# Fitting a minibinder to the helical surface of MESH1

A protein surface that mixes leucines with lysines poses two chemical problems at once. Its hydrocarbon is favorable to bury, while its charges are costly to take out of water unless they find a partner. The site considered here, on guanosine-3',5'-bis(diphosphate) 3'-pyrophosphohydrolase MESH1, was such a surface, and the binder was a 68-residue miniprotein.

Target sequence: MGSEAAQLLEAADFAARKHRQQRRKDPEGTPYINHPIGVARILTHEAGITDIVVLQAALLHDTVEDTDTTLDEVELHFGAQVRRLVEEVTDDKTLPKLERKRLQVEQAPHSSPGAKLVKLADKLYNLRDLNRRTPEVKIQ

Starting binder sequence: SLEEILDILSLLLTTAKEFIEKGQESQAAINLLAGIIFVPNKFKDPRVKKAVREVQRAYDEMVRLYNQ

In silico complex, binder last:
Amino acid sequence: MGSEAAQLLEAADFAARKHRQQRRKDPEGTPYINHPIGVARILTHEAGITDIVVLQAALLHDTVEDTDTTLDEVELHFGAQVRRLVEEVTDDKTLPKLERKRLQVEQAPHSSPGAKLVKLADKLYNLRDLNRRTPEVKIQ
Amino acid sequence: SLEEILDILSLLLTTAKEFIEKGQESQAAINLLAGIIFVPNKFKDPRVKKAVREVQRAYDEMVRLYNQ
């Protein structure tokens, strides 16, 4: 097994390649890779997470949902533990939005601690991103 | 959008309650919830304020249980 720094870079490189054509929905079209990197950074810098499996899952958490990446491909490159966490945080986008929200609530009791941490960090990132982009008057 | 903000807070609260229900409290989860509570408050809508208060209550409960 490679060093943890090497493992982090491998996941970041994989995610960057998979998301290379994807942009955030902001007016500037920020490269999508900033999101999974930001989520992983929240986990390390704010939550104190050192578990490489959790950090790799955070870096990869949108690859299956948003790109042609499969869970089998994630497992091949990063192992079963990372695959399992990515699977736990991946929505089934073939379902209507209302059904996806319902399933998220229904499946929450079955989530592993690592997946819950990725979910919290993901939502914290998105809340901060929306707050930064939303004019104060518009929110009111 | 307002709907997006409310959806995010709802999912956060669900996840926080699950940590508590499963006895999986951790310093990491506490730190992440603190980050949510202290997001600069551009969200003046009463529904957002209510949702943030619910997250605050879950945070307080998690801290209490973790320090038991």

All the structures described, and every gain, loss or neutral result, were computed rather than measured.

The binder's first helix ran past target residues K101, K116, L120, K123 and L127. Its second helix lay against the target's A47, L117 and L124, and the following loop reached toward the target's N131 and I139. Each step mutated the baseline, meaning the best design so far, and was compared with it.

## Step 1: I36H and F43T

Binder I36, in the second helix, rested on target L124, while binder F43, in the following loop, lay against target I139. The model indicated that I36H with F43T weakened the interface, so the starting design remained the baseline.

H36 only grazed target L124 and L127, T43 hardly reached target I139, and binder A28 lost its contact with target I49. Exchanging two hydrophobic side chains for more polar ones probably loosened the packing, though the cost could not be assigned to either alone.

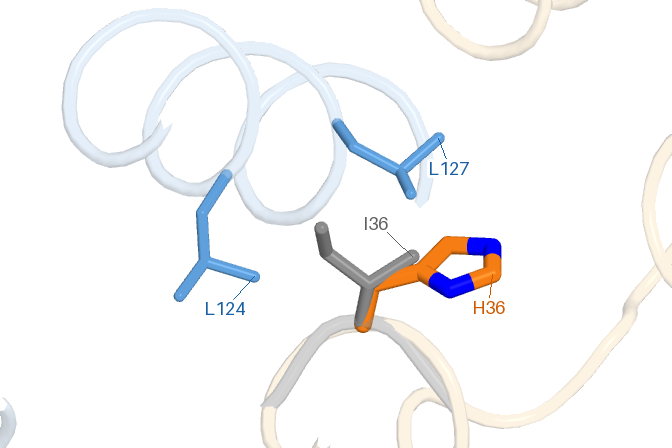
Binder mutation I36H, with the old side chain in gray, the new one in orange, and target L124 and L127 in blue. In every panel, a dashed line is a polar contact in that particular model; a bond that most other predictions lack is treated as absent in the text.

## Step 2: Q24S

Q24, in the loop between the binder's first two helices, leaned on target P113 and hydrogen-bonded to target K116. Relative to the baseline, Q24S greatly weakened the predicted association and was dropped.

Serine kept only a faint contact with K116, and binder E18, L32 and K42 each lost some packing. Although polar like glutamine, serine was probably too short to span the gap to the target.

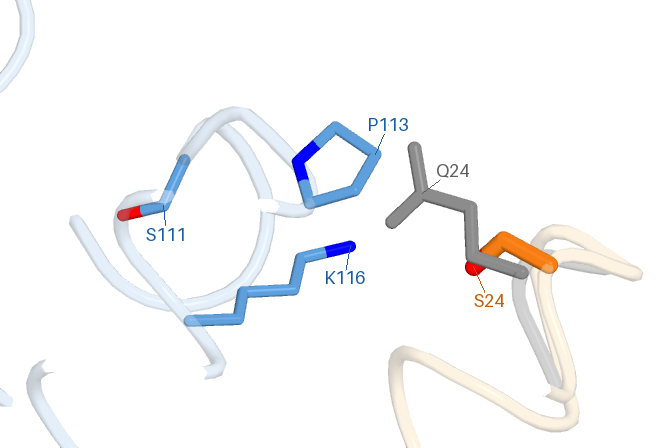
Binder mutation Q24S beside target S111, P113 and K116.

## Step 3: F43L

Binder F43, the loop residue against target I139, was next changed to leucine. Carrying F43L, the modelled complex appeared about as stable as the baseline, which was retained.

L43 settled on target T134 instead, and binder K42 also gained a contact there. The loop apparently did not need an aromatic ring at this position.

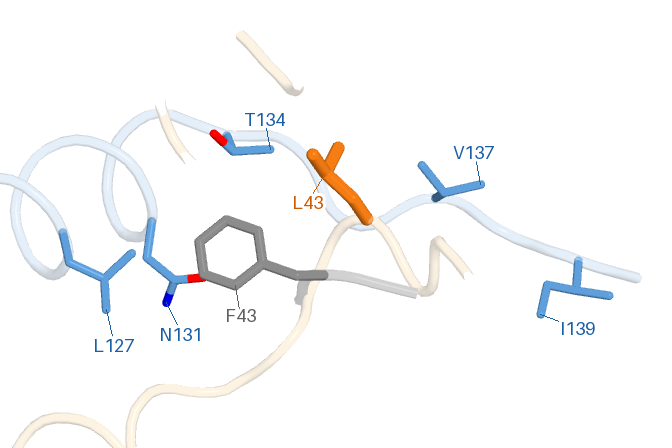
Binder mutation F43L with target L127, N131, T134 and I139.

## Step 4: L12Y

L12, in the binder's first helix, nestled against target L120 and K123. The L12Y variant's affinity was estimated to be far lower than that of the baseline, and leucine stayed.

The variant could not be placed reliably on the target, so its contacts were unknown. A plausible explanation was that tyrosine brought too much bulk, along with a hydroxyl needing a partner, into a space suited to leucine.

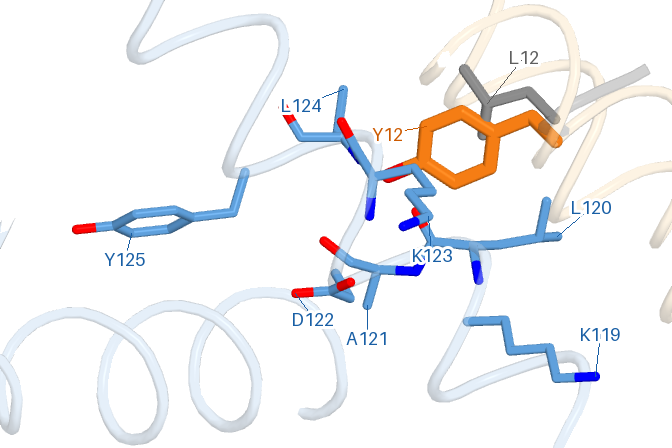
The L12Y variant laid onto the earlier design's pose, near target L120, K123 and L124.

## Step 5: L32K

Binder L32 projected from the second helix into a patch formed by target A47, L117, L120 and A121. The L32K variant was expected to bind much less tightly than the baseline and was set aside.

No dependable binding arrangement emerged. The side chains of this patch were all nonpolar, so lysine would probably have had to shed its surrounding water with nothing to compensate its charge.

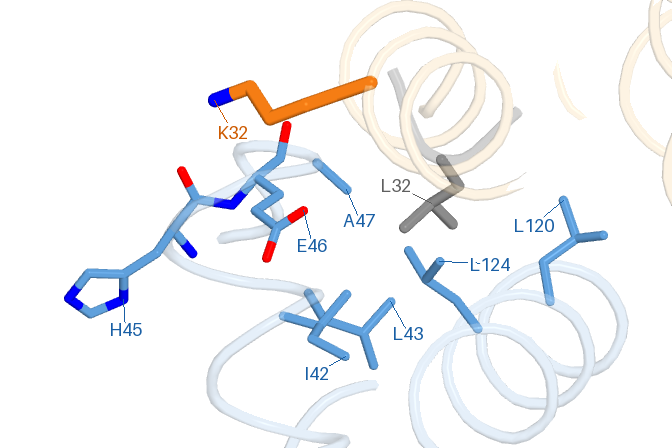
The L32K variant overlaid on the earlier design's pose, with target E46, A47, L120 and L124.

## Step 6: L9G

L9, in the binder's first helix, only brushed target L127. According to the model, L9G severely weakened the interface, and the baseline stood.

The variant's position on the target was uncertain, and the loss of so slight a contact did not explain the result. Glycine makes a backbone more flexible and favors helices poorly, so it may have destabilized the helix that presented the neighboring interface residues.

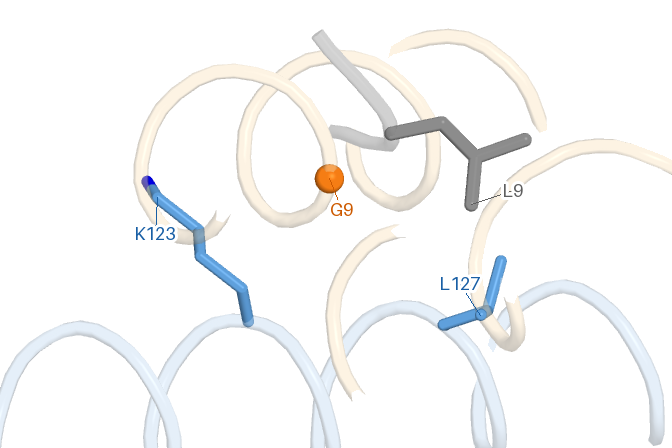
The L9G variant placed on the earlier design's pose, beside target K123 and L127.

## Step 7: F19Y and A28V

Binder F19, in the first helix, covered target K116, L117 and L120. Binder A28, in the second, sat against target A47, I49 and L117. Compared with the baseline, F19Y with A28V sharply weakened the computed association, and neither was kept.

The prediction gave no trustworthy complex to inspect. Both mutations added bulk around target L117, which made crowding a possible cause, but this step could not separate their effects.

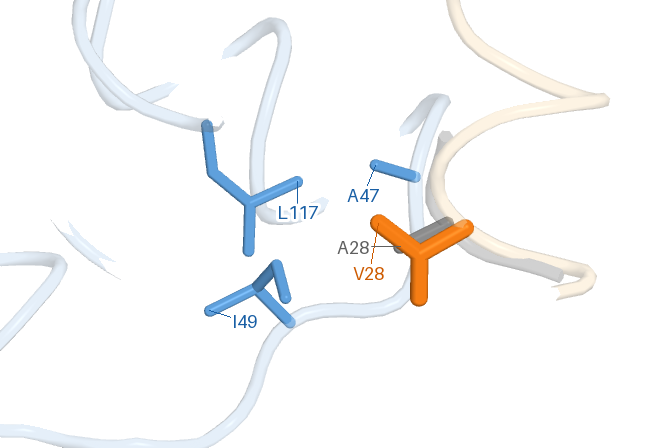
Binder mutation A28V with target A47, I49 and L117.

## Step 8: E18A

E18, in the binder's first helix, touched target A108 and P109 and formed a salt bridge with target K116, against which it also packed. With E18A, the modelled complex appeared more stable than the baseline, and this variant became the new baseline.

A18 still contacted A108 and K116, and binder E21 gained packing against target P109. An exposed salt bridge often contributes little, because both charges are already well solvated by water. Alanine's small size and strong helix preference may have been worth more here than the ion pair.

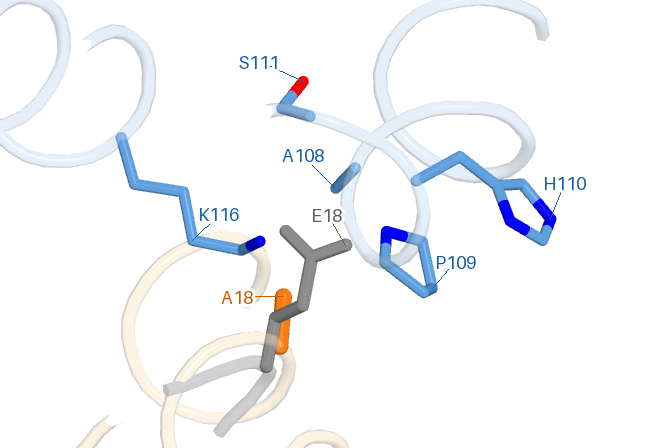
Binder mutation E18A near target A108, P109 and K116.

## Step 9: F19Y

F19Y was then made alone on the E18A baseline, where binder F19 still covered target K116, L117 and L120. The variant's affinity was estimated to be far below that of the baseline, so it was discarded.

Y19 kept that packing and added hydrogen bonds to the backbone of target P113 and L117. However, binder A18 lost target K116, and binder E21 lost target P109. Accommodating and desolvating the hydroxyl probably cost more than the new bonds returned. F19Y might therefore have been enough to cause the loss in step 7, leaving the effect of A28V unresolved.

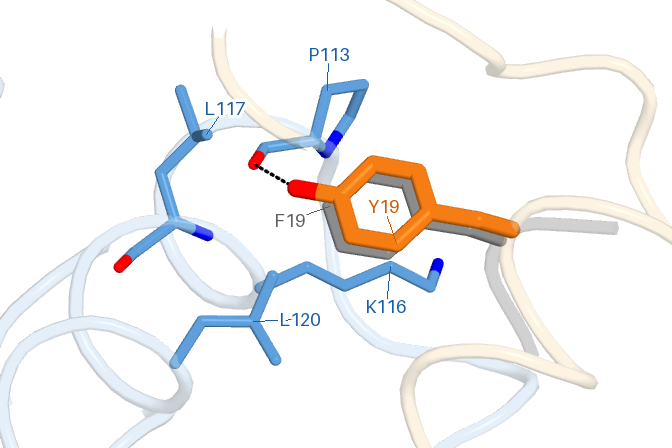
Binder mutation F19Y among target P113, K116, L117 and L120.

## Step 10: L32Y and G35I

In the binder's second helix, L32 contacted target A47, L120 and A121, while G35 lay just within reach of target L124 and R128. The variant with L32Y and G35I was predicted to bind far less tightly than the baseline and was not carried forward.

Its binding mode could not be established. Two larger side chains on the same face may have held the helix away from the target, although either might have sufficed.

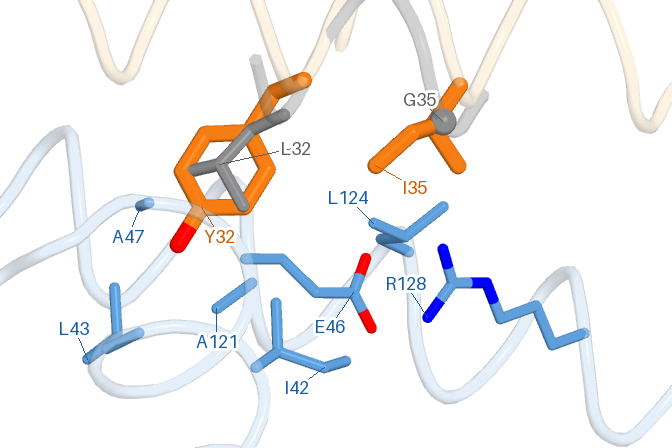
Binder mutations L32Y and G35I facing target A47, A121, L124 and R128.

## Step 11: A29W and F43H

Binder A29, in the second helix, lightly touched target L117 and L120, and in this baseline binder F43 only skimmed target T134. The model suggested that A29W with F43H greatly weakened the interface, so both were rejected.

There was no reliable structure from which to read contacts. Tryptophan may not have fitted where alanine had been, but a contribution from histidine could not be excluded.

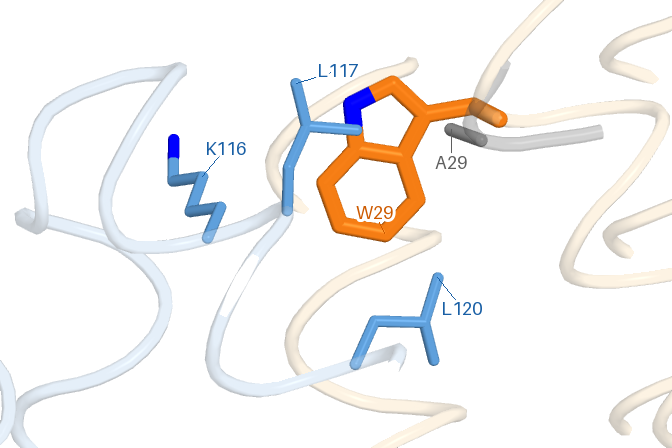
Binder mutation A29W beside target K116, L117 and L120.

## Step 12: L11E and F19I

Along the binder's first helix, L11 lay against target Q104 and K123, and F19 against target K116, L117 and L120. Relative to the baseline, L11E with F19I strengthened the predicted association. Both joined E18A in the new baseline.

E11 preserved leucine's contacts and added a salt bridge to K123, while I19 packed against K116 and L120. Binder Q24 gained packing on target K116 as binder A18 lost it, and binder I5 lost target L130. Glutamate plausibly suited its polar neighbors, and isoleucine offered a compact nonpolar surface without tyrosine's hydroxyl. Neither was tested alone, so the credit belonged to the pair.

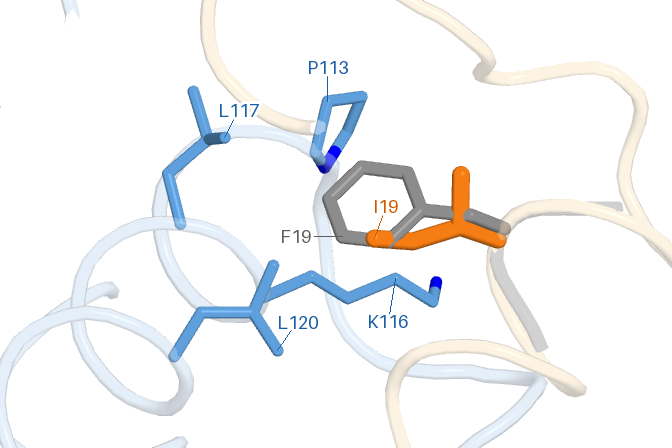
Binder mutation F19I with target P113, K116, L117 and L120.

## Step 13: S10E and T14I

In the binder's first helix, S10 had no consistent target contact, and T14 rested on target V105. Carrying S10E and T14I, the computed complex appeared roughly as stable as the baseline, which stayed in place.

E10 formed a salt bridge with target K101, and I14 remained on V105. Binder I5 regained target L130, but binder E3 lost its salt bridge to target K97. Trading one exposed ion pair for another may have left little net change.

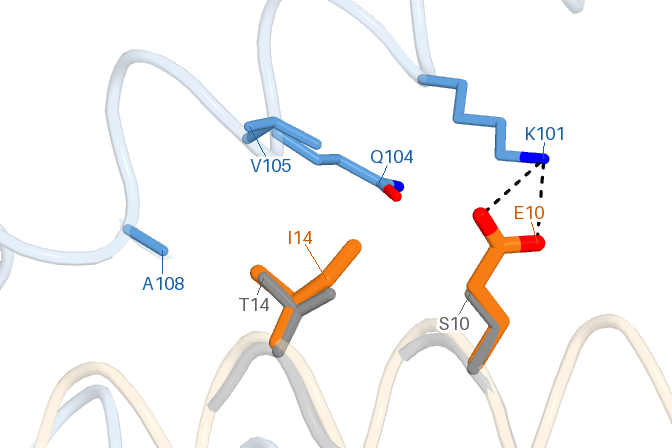
Binder mutations S10E and T14I near target K101, Q104, V105 and A108.

## Step 14: K42Q and F43W

Binder loop residue K42 made hydrogen bonds involving the backbone with target N131 and packed against target N131 and T134. Its neighbor F43 also touched T134. With K42Q and F43W, affinity was estimated to be close to that of the baseline, and the pair was not adopted.

Q42 hydrogen-bonded to N131 and met target E136, while W43 spread over target L127, N131 and I139. Meanwhile, binder I19 lost target L120, and binder V39 lost target L127. The mutations seemed to redistribute packing without improving the overall fit.

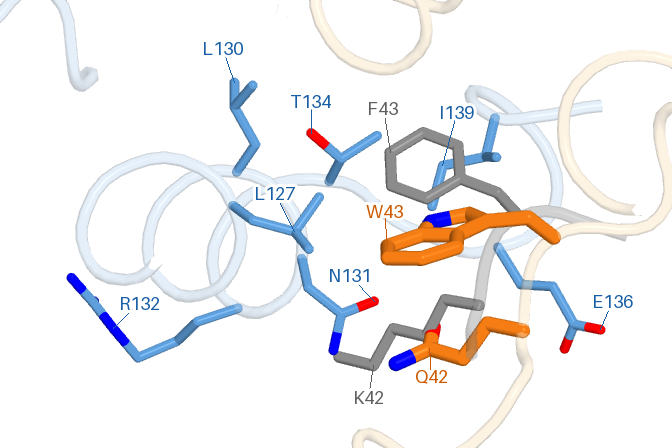
Binder mutations K42Q and F43W with target L127, N131, T134, E136 and I139.

## Step 15: K44W

K44, in the same binder loop, leaned on target I139. The K44W variant was expected to bind about as well as the baseline, and lysine was retained.

W44 found no lasting contact with the target, and binder I5 lost its packing on target L127. The original contact at position 44 probably contributed little.

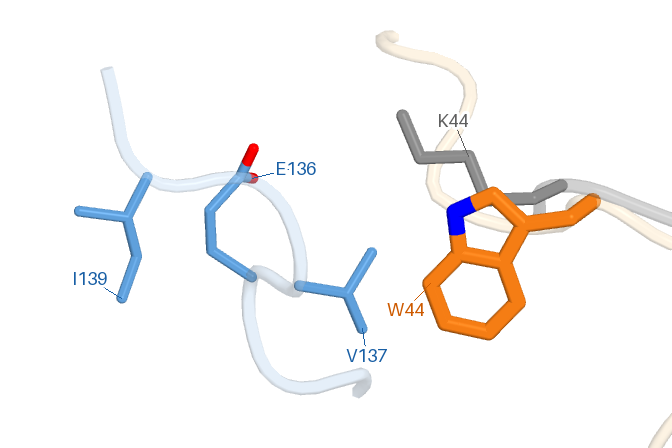
Binder mutation K44W near target E136, V137 and I139.

## Step 16: E4D and L9A

In the binder's first helix, E4 lay against target L130 and L9 grazed target L127. In the model, E4D with L9A left the interface about as strong as before, so the baseline did not change.

D4 scarcely reached L130, and A9 made no persistent contact. The salt bridge from binder E3 to target K97 disappeared, as did the backbone hydrogen bond from binder P40 to target N131. The tolerance of alanine at position 9 supported the idea that glycine had harmed the helix itself.

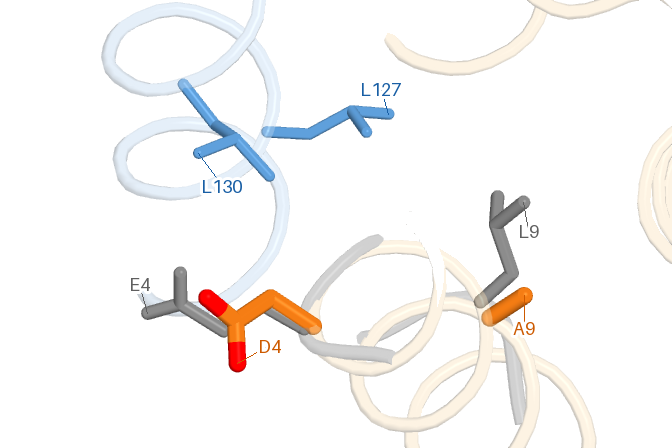
Binder mutations E4D and L9A beside target L127 and L130.

## The resulting design

The best design carried L11E, E18A and F19I. It was predicted to bind far better than the start, and its interface was modelled with confidence.

Final binder sequence: SLEEILDILSELLTTAKAIIEKGQESQAAINLLAGIIFVPNKFKDPRVKKAVREVQRAYDEMVRLYNQ

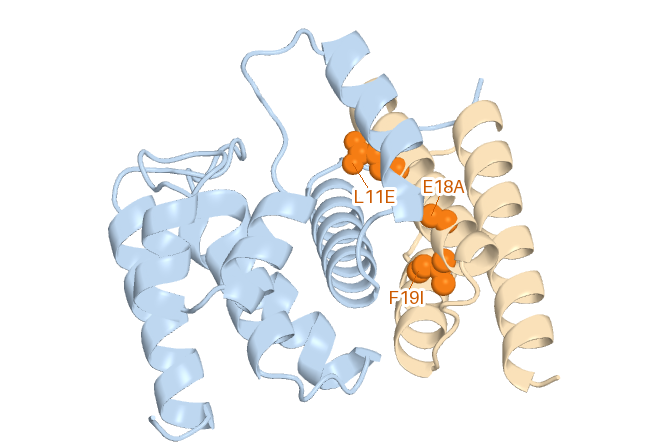
The whole final complex, with the target in pale blue, the binder in pale orange, and side chains that differ from the start as orange spheres.

## What the predictions favored against MESH1

The favored interface had a closely fitted nonpolar center. Binder I8, L12, I19, A28, L32 and I36 covered a strip that included target A47, L117, L120, L124 and L127. Leucine was preferred over the alternatives tried at binder positions 12 and 32, and position 19 did best without a hydroxyl.

Around that center, the best design placed acidic E3, D7 and E11 opposite the target's K97, K101 and K123. The predictions favored a small alanine at binder position 18 and a glutamine at 24, long enough to hydrogen-bond to target K116. Binder loop positions 42 to 44 accepted several replacements without benefit.

The predictions argued against tyrosine at binder positions 12 and 19, lysine at 32, serine at 24 and glycine at 9. Extra bulk at 28, 29, 32 or 35, histidine at 36, and threonine or histidine at 43 were less certain liabilities, having appeared only in pairs. Added hydrogen bonds and salt bridges did not reliably raise predicted affinity, and polar groups were best placed at the rim, where they left the nonpolar center intact.